Student: The target is dihydrofolate reductase from Bacteroidales: MEKCLIVAIADNHAIGVKGDLPWHLSEDLKYFKRKTKGHPVIMGRTTYFSLPRRPLPHRKNIVLNLGGDPIPEVICVNSFEEAYAAVKPARKCFIIGGASVYAAALPHMDVLYITHVHTKVENADTFFPEIDDKIWYPSWKSRLHRDEPSGYEFRFVIYRRREKRRK

The starting nanobody, numbered sequentially along its chain, is: QVKLEESGGGLVQAGRSLRLSCAASEHTFEIVQMGWFRQAPGKERESVAVIFLVTDSTSYADSVKGRFTISRDNAKKTLYLQMNSLKPEDTAVYYCAALLLSFTDTLSWGQGTQVTVSS

Predicted structure:
């Protein structure tokens, strides 16, 4: 199973301000839909209820819902181990947030789908961890994109783990 | 779910140092991120320094980089902020915050401690 994570981060690694995204980028939303469609998605309870359409269509929705009431139409799990078991028989899954899920899941991931938004969000309260270049390498980078309404520039990057040498 | 208690604030002269402490109560869920935030009068709250407990990485605001150091003592469940070479611009209420692995994105916040730097 390929464990993937998808997130947009600012230059200061900001991902949220008081429970909301710092930006609205239509091309990033299209990229998200394209990459995750047809694959199980794993998210925290708060992220699920923030989705404009829930459950996300054409995808198995798996919600990390520790001790919460059951949520109709989704698979509720209490741990990452249960989440990955619920992905089967699918060969690929996406972690889609929120901040606490990203922070805990990063060590498990095989592939990172990162949108680098070239701004700094000084009033942000939630962040994505450093992407350590001793562990991760950029296997692919898009061209630079510009969101005309906001003026933000951004780039899609796919990171994969560096291989360790075997004896 | 976690109570956070800041201490160590006060009035200091520019160029001097302070060390802030934040004690975390007993908690059921792992803490995955902790940080120091500040709010000056009439301004939005901003991040100062963040530490990620799973990866051990740290991040600093540009305005404090090289002057402030975030650290923690896992045995005592205490977060620290060493603030050197203080400037009047550092005057603010400083807050400790923690993000628990509870699969919600709600930060737990301390009550804040006032830091005032006189010129």
């Amino acid at each position: 199973m390929e464990k993937c994570l998808i997130v947009a981060i600012a230059d200061n690694h900001a991902i949220g301000v008081k429970g909301d995204l710092p930006w609205h980028l239509s091309e990033d939303l299209k990229y998200f839909k394209r990459k995750t469609k047809g694959h199980p998605v794993i998210m925290g309870r708060t992220t699920y209820f923030s989705l404009p359409r829930r459950p996300l269509p054409h995808r198995k929705n798996i919600v990390l819902n520790l001790g919460g009431d059951p949520i109709p139409e989704v698979i509720c799990v209490n741990s990452f181990e249960e989440a990955y078991a619920a992905v089967k028989p699918a060969r690929k899954c996406f972690i889609i947030g929120g901040a606490s899920v990203y922070a805990a899941a990063l060590p498990h991931m095989d592939v990172l789908y990162i949108t680098h938004v070239h701004t700094k969000v000084e009033n942000a309260d939630t962040f994505f961890p450093e992407i350590d270049d001793k562990i991760w390498y950029p296997s692919w980078k898009s061209r630079l994109h510009r969101d005309e309404p906001s003026g933000y520039e951004f780039r899609f990057v796919i990171y994969r783990r560096r291989e360790k040498r075997r004896k | 779910q976690v109570k956070l208690e800041e201490s160590g604030g006060g009035l200091v002269q520019a160029g001097r140092s302070l060390r802030l402490s934040c004690a975390a109560s007993e908690h059921t869920f792992e803490i995955v991120q902790m940080g120091w935030f500040r709010q000056a009068p009439g301004k939005e709250r901003e991040s100062v320094a963040v530490i990620f407990l799973v990866t051990d990485s740290t991040s600093y605001a540009d305005s404090v980089k090289g002057r402030f150091t975030i650290s923690r003592d896992n045995a005592k469940k205490t977060l620290y902020l060493q603030m050197n070479s203080l400037k009047p611009e550092d005057t603010a209420v400083y807050y400790c915050a923690a993000l628990l692995l509870s699969f919600t994105d709600t930060l737990s916040w301390g009550q804040g401690t006032q830091v005032t730097v006189s010129s």

Every structure and every effect on binding here is computed rather than measured.

The first trial changes the binder's valine 54 to threonine in CDR2 and leucine 101 to phenylalanine in CDR3. Val54 rests against target Pro107, and Leu101 against target Ser100 and Ala104. Is this a predicted improvement over the start?

Tutor: Yes, an improvement, and it becomes the baseline. Thr54 hydrogen-bonds to the backbone of target Ala103, while Phe101 additionally reaches target Leu64, Leu66, Phe80 and Val101. Binder Asp105 also gains a backbone hydrogen bond to target Thr46. The new bonds or the wider hydrophobic contact could be responsible.

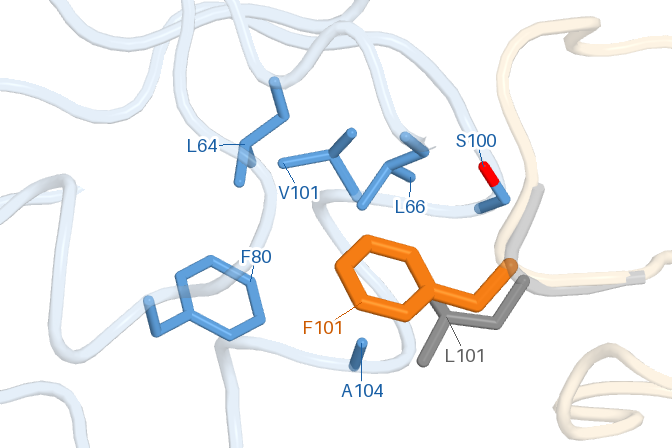
Leucine 101 to phenylalanine, with the old side chain gray, the new one orange, and target residues including Leu64, Leu66 and Phe80 blue. Here and below, any dashes link polar atoms that lie close in one sampled model; a bond that most other predictions lack is treated as absent in the text.

Student: Next come phenylalanine 52 to isoleucine in CDR2 and phenylalanine 101 to tyrosine. Phe52 touches target Ala103, Phe127, Phe128 and Pro129, and Phe101 covers that hydrophobic patch. Tighter or looser predicted binding?

Tutor: Much looser. Ile52 loses target Phe128, and Tyr101 keeps only target Phe80 and Ala104. Isoleucine may be too small, or the tyrosine hydroxyl may suit the nonpolar patch poorly.

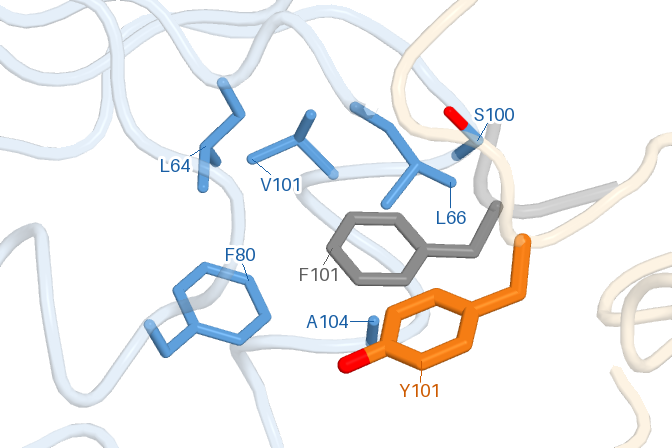
Phenylalanine 101 to tyrosine, beside target Leu66, Phe80 and Ala104.

Student: Take threonine 54 to glutamate, leucine 99 to serine in CDR3, and phenylalanine 101 to tryptophan. Thr54 bonds to target Ala103, Leu99 lies against target Ala99 and Ser100, and Phe101 occupies the patch. How does predicted affinity change?

Tutor: It falls sharply. No reliable binding arrangement emerges, so contacts cannot explain the result. Added charge, lost hydrophobic surface and extra bulk are all possible causes.

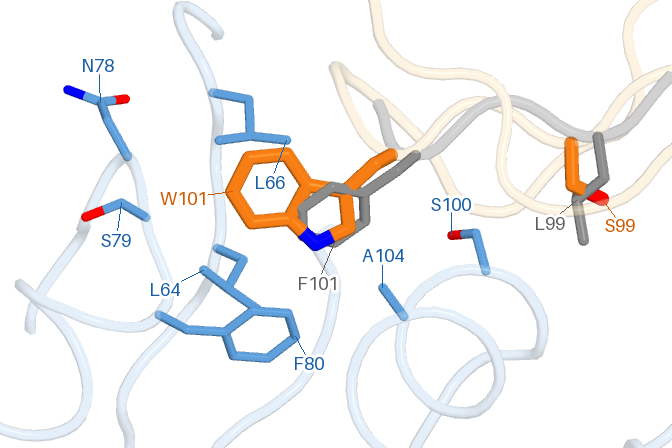
Phenylalanine 101 to tryptophan and leucine 99 to serine, with target Leu66, Phe80 and Ser100.

Student: In CDR3, consider serine 102 to tryptophan and aspartate 105 to glycine. Ser102 grazes target Leu66 and Ser100, while Asp105 hydrogen-bonds to target Thr46, Ala99 and Ser100. Which way does predicted binding move?

Tutor: Steeply downward. Trp102 only brushes target Leu66, and Gly105 loses the hydrogen bonds. Target Ala99 and Ser100 begin a helix, where exposed backbone amides typically welcome a carboxylate, so removing aspartate is a plausible cause.

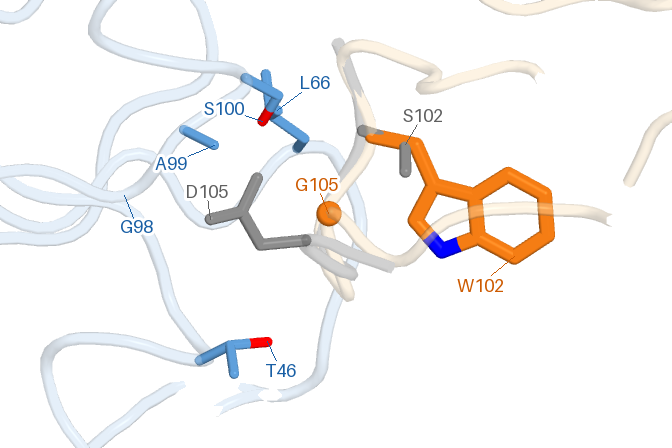
Aspartate 105 to glycine and serine 102 to tryptophan, with target Thr46, Leu66, Ala99 and Ser100.

Student: Another trial pairs valine 32 to leucine in CDR1 with aspartate 105 to asparagine. Val32 meets target Ser100, Ala103 and Ala104, along the helix whose start Asp105 holds. Is this predicted to improve on the baseline?

Tutor: No, it is a large step backward. Leu32 keeps the same partners. Asn105 bonds to target Thr47 and the Ala99 backbone, but no longer to Thr46 or Ser100. A neutral amide may replace the carboxylate poorly, though leucine's bulk could also matter.

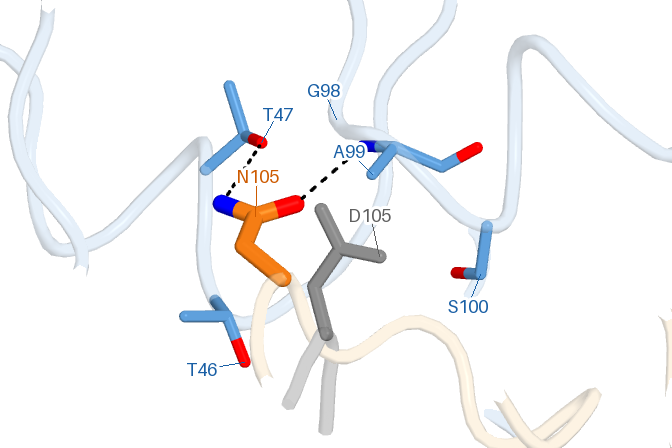
Aspartate 105 to asparagine, near target Thr46, Thr47, Ala99 and Ser100.

Student: What about serine 102 to glutamate with aspartate 105 to methionine? Ser102 has only glancing contacts, and Asp105 bonds to the start of the target helix. Is that a predicted improvement?

Tutor: No, it is far worse. Glu102 hardly reaches target Leu66. Met105 keeps the backbone bond to target Thr46 but loses Ala99 and Ser100, suggesting that a nonpolar side chain cannot do aspartate's job.

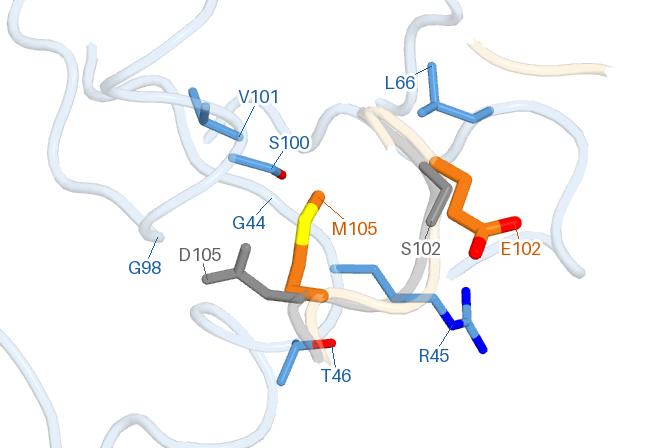
Aspartate 105 to methionine and serine 102 to glutamate, with target Thr46, Leu66 and Ser100.

Student: CDR2 now takes threonine 54 to valine and serine 57 to methionine. Thr54 bonds to target Ala103, and Ser57 sits against target Glu130. Tighter or looser in the prediction?

Tutor: Looser. Val54 returns to target Pro107, and Met57 touches target Glu130 and Asp132. Valine lacks the hydroxyl for the backbone bond, while methionine puts a greasy chain beside acidic residues. Either could be costly.

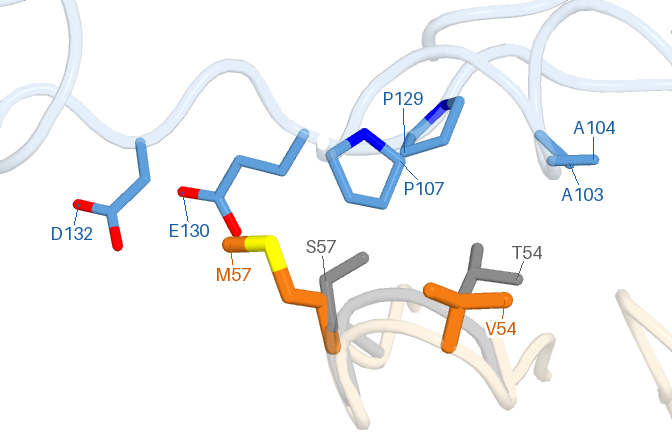
Threonine 54 to valine and serine 57 to methionine, with target Ala103, Pro107, Glu130 and Asp132.

Student: Next are phenylalanine 52 to lysine, phenylalanine 101 to isoleucine and, also in CDR3, threonine 104 to glutamine. The rings cover the target surfaces around Phe127 and Leu66 respectively, while Thr104 skims target Thr46. What happens to predicted affinity?

Tutor: It drops greatly, and the complex is too uncertain to read contacts from. One possibility is that charged lysine is a poor match for the nonpolar surface under Phe52.

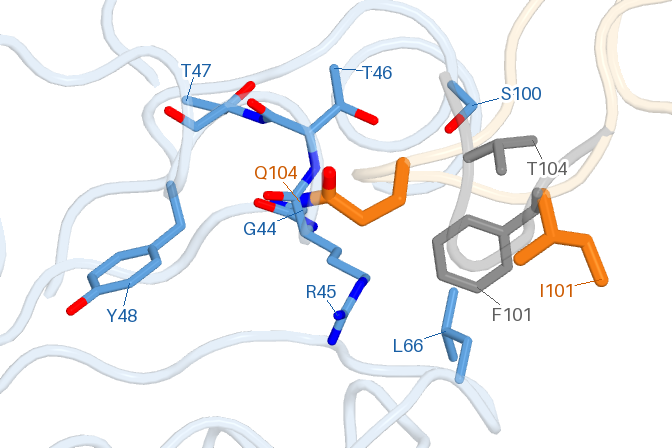
Phenylalanine 101 to isoleucine and threonine 104 to glutamine, overlaid on the earlier design's pose near target Thr46, Leu66 and Ser100.

Student: Then there are threonine 55 to glycine in CDR2 and phenylalanine 103 to tryptophan in CDR3. Thr55 lightly touches target Leu106, Pro107 and Pro129, and Phe103 leans on target Arg45 and Leu66. Which direction does predicted binding take?

Tutor: Sharply downward. Gly55 has no lasting contact, Trp103 keeps only target Leu66, and binder Asp105 loses its bond to target Thr46. A more flexible CDR2 or a bulkier CDR3 may unsettle neighbouring contacts.

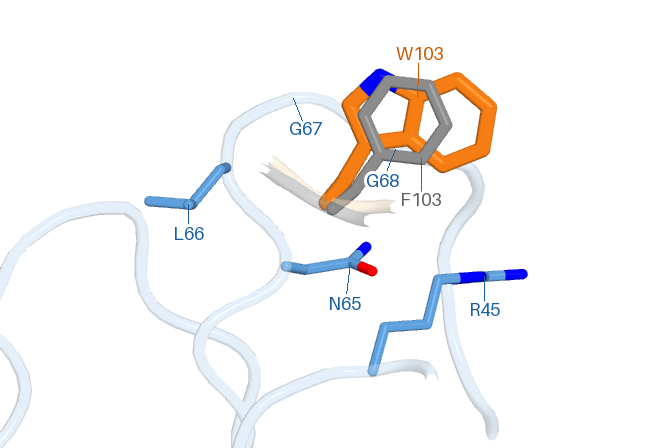
Phenylalanine 103 to tryptophan, beside target Arg45, Leu66 and Gly68.

Student: Consider valine 32 to proline and phenylalanine 103 to leucine. Val32 lies along the target helix, and Phe103 against target Arg45 and Leu66. Is this expected to beat the baseline?

Tutor: No, it falls far behind. Pro32 loses target Ala104, Leu103 loses target Leu66, and binder Phe52 and Thr54 no longer sit snugly against target Ala103. Proline may distort CDR1, but its effect is not isolated.

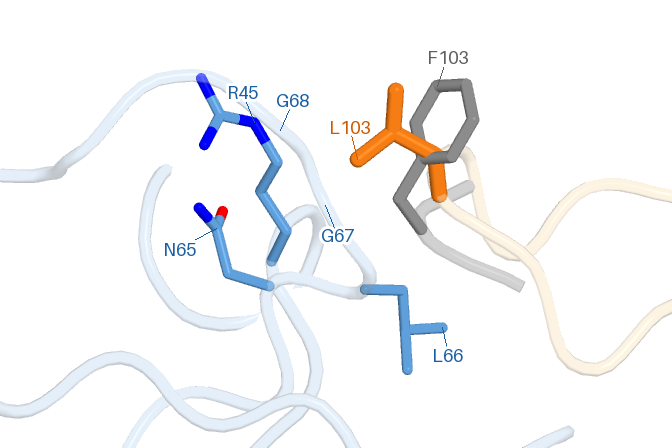
Phenylalanine 103 to leucine, beside target Arg45, Asn65 and Leu66.

Student: Now come leucine 99 to arginine and phenylalanine 101 to leucine. Leu99 contacts target Ala99 and Ser100, and Phe101 spans the hydrophobic patch. Is this a predicted improvement?

Tutor: Yes, and both substitutions enter the baseline. Arg99 keeps its predecessor's partners and adds a hydrogen bond to target Thr126. Leu101 retains target Leu66, Ser100, Val101 and Ala104, giving up Leu64 and Phe80. Arginine's long stem and polar tip may suit its site, while leucine apparently covers enough of the patch.

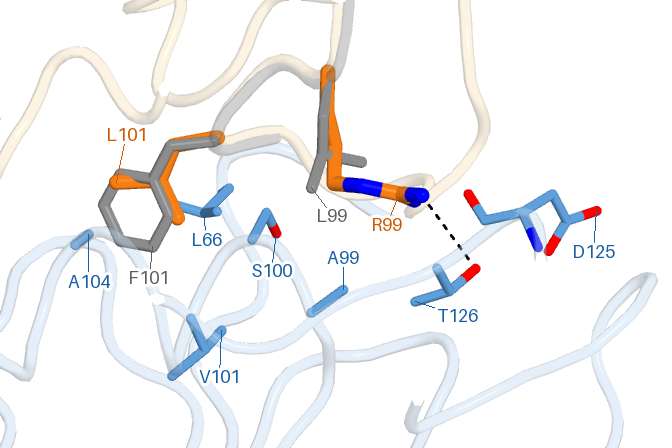
Phenylalanine 101 to leucine and leucine 99 to arginine, with target Leu66, Ser100 and Thr126.

Student: Next are leucine 101 to aspartate and aspartate 105 to serine. Leu101 sits on the patch, and Asp105 still bonds to target Thr46, Ala99 and Ser100. Tighter or looser predicted binding?

Tutor: Far looser, with no dependable arrangement to inspect. Chemistry suggests a penalty for burying charge on the patch, removing it from the helix start, or both.

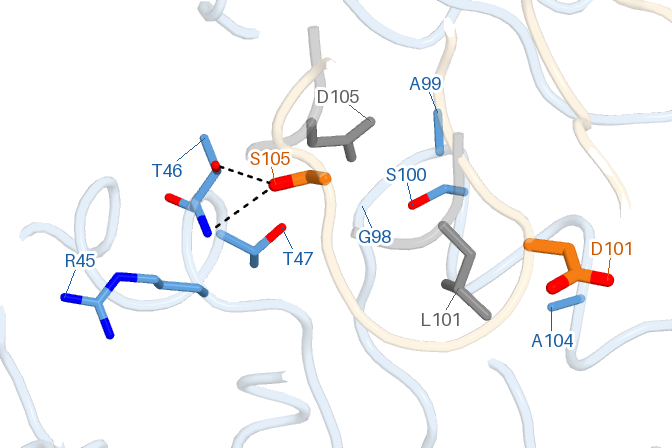
Aspartate 105 to serine and leucine 101 to aspartate, with target Thr46, Ala99, Ser100 and Ala104.

Student: Take arginine 99 to leucine with aspartate 105 to asparagine. Arg99 bonds to target Thr126, and Asp105 to the helix start. How does predicted affinity respond?

Tutor: It falls a long way. Leu99 cannot bond to target Thr126, and Asn105 again loses target Thr46 and Ser100. Binder Leu101 also slips off target Leu66 and Val101. Both lost polar groups may contribute.

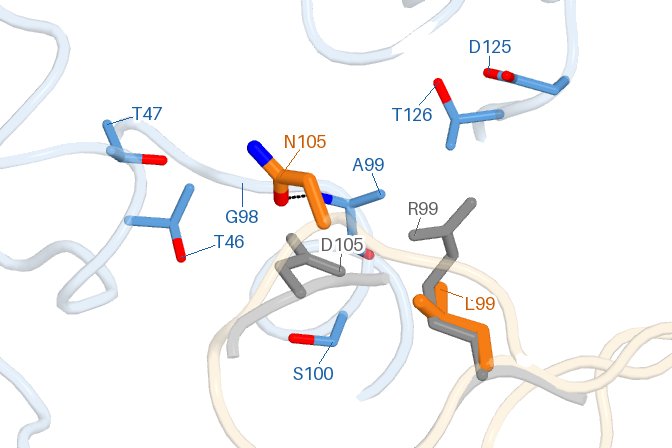
Aspartate 105 to asparagine and arginine 99 to leucine, with target Thr46, Ser100 and Thr126.

Student: Another trial combines glutamine 33 to methionine in CDR1, serine 102 to glycine and phenylalanine 103 to proline. Gln33 has no consistent target contact, Ser102 grazes target Leu66, and Phe103 now rests on target Leu66 and Gly68. Which way does predicted binding go?

Tutor: Upward, so this becomes the baseline. Met33 makes no steady contact either, Gly102 still grazes target Leu66, and Pro103 only skims the target around Arg45 and Leu66. The contacts do not explain the gain. Glycine followed by proline might favor a useful CDR3 turn, but no single substitution can be credited.

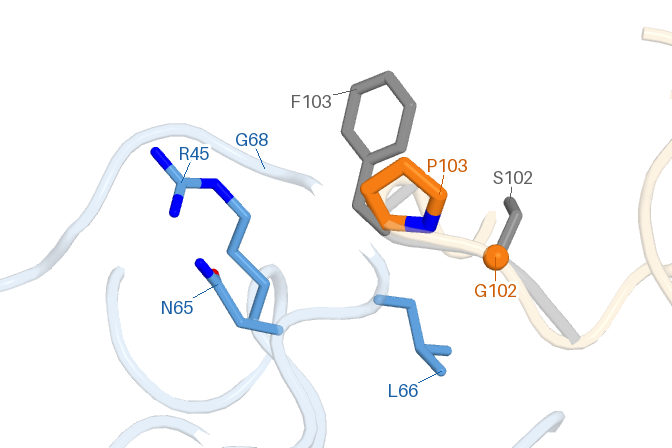
Phenylalanine 103 to proline and serine 102 to glycine, near target Arg45, Asn65, Leu66 and Gly68.

Student: What of phenylalanine 52 to leucine with aspartate 105 to serine? Phe52 covers target Ala103 and Phe127 through Pro129, while Asp105 holds the helix start. Is this predicted to improve on the baseline?

Tutor: No, it is a major step backward. The binder cannot be placed with confidence, so the cause is uncertain. Losing the broad ring, the carboxylate or both could be responsible.

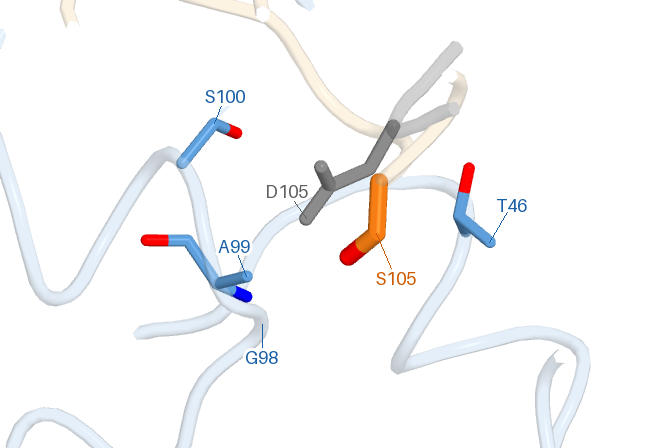
Aspartate 105 to serine, overlaid on the earlier design's pose beside target Thr46, Gly98, Ala99 and Ser100.

Student: Consider valine 32 to isoleucine and serine 57 to proline. Val32 touches target Ser100, Ala103 and Ala104, and Ser57 now hydrogen-bonds to the backbone of target Glu130. Is that a predicted improvement?

Tutor: No, a step backward. Ile32 keeps the same partners, but Pro57 merely brushes target Pro129 and Glu130, and binder Thr54 fits less closely against target Ala103. The missing serine hydroxyl or crowding by isoleucine may account for it.

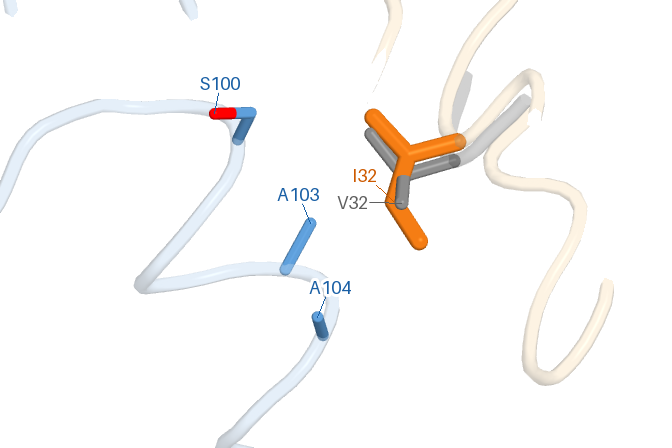
Valine 32 to isoleucine, against target Ser100, Ala103 and Ala104.

Student: Which design comes out best overall?

Tutor: The one carrying glutamine 33 to methionine, valine 54 to threonine, leucine 99 to arginine, serine 102 to glycine and phenylalanine 103 to proline, with position 101 back at leucine. Its interface is confidently modelled, and its predicted binding is far better than the start's.

Its sequence is: QVKLEESGGGLVQAGRSLRLSCAASEHTFEIVMMGWFRQAPGKERESVAVIFLTTDSTSYADSVKGRFTISRDNAKKTLYLQMNSLKPEDTAVYYCAARLLGPTDTLSWGQGTQVTVSS

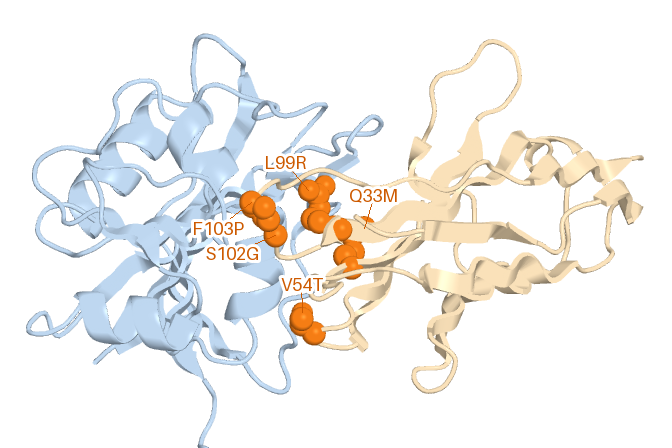
The whole final complex, with the target pale blue, the binder pale orange and side chains that differ from the start as orange spheres.

Student: What does this target want from a binder?

Tutor: The predictions favor aspartate at binder position 105, bonding to the helix start at target Ala99 and Ser100. Every variant replacing it fares far worse, though each carries another substitution too.

They also favor nonpolar cover: compact Val32 against the target helix, aromatic Phe52 over target Phe127 through Pro129, and leucine or phenylalanine at 101 beside target Leu66 and Val101. Around these, binder Thr54 and Ser57 offer small hydroxyl groups to the target backbone, and Arg99 reaches target Thr126. Positions 102 and 103 can do without large side chains, at least as glycine and proline alongside Met33. The framework adds contacts that no substitution probes, including a salt bridge from binder Asp62 to target Lys120.

With the caution that substitutions always come in combination, the predictions argue against removing the carboxylate at 105, the ring at 52 or the hydroxyls at 54 and 57. They also disfavor enlarging Val32, putting proline at 32 or 57, and placing polar or oversized side chains at 101.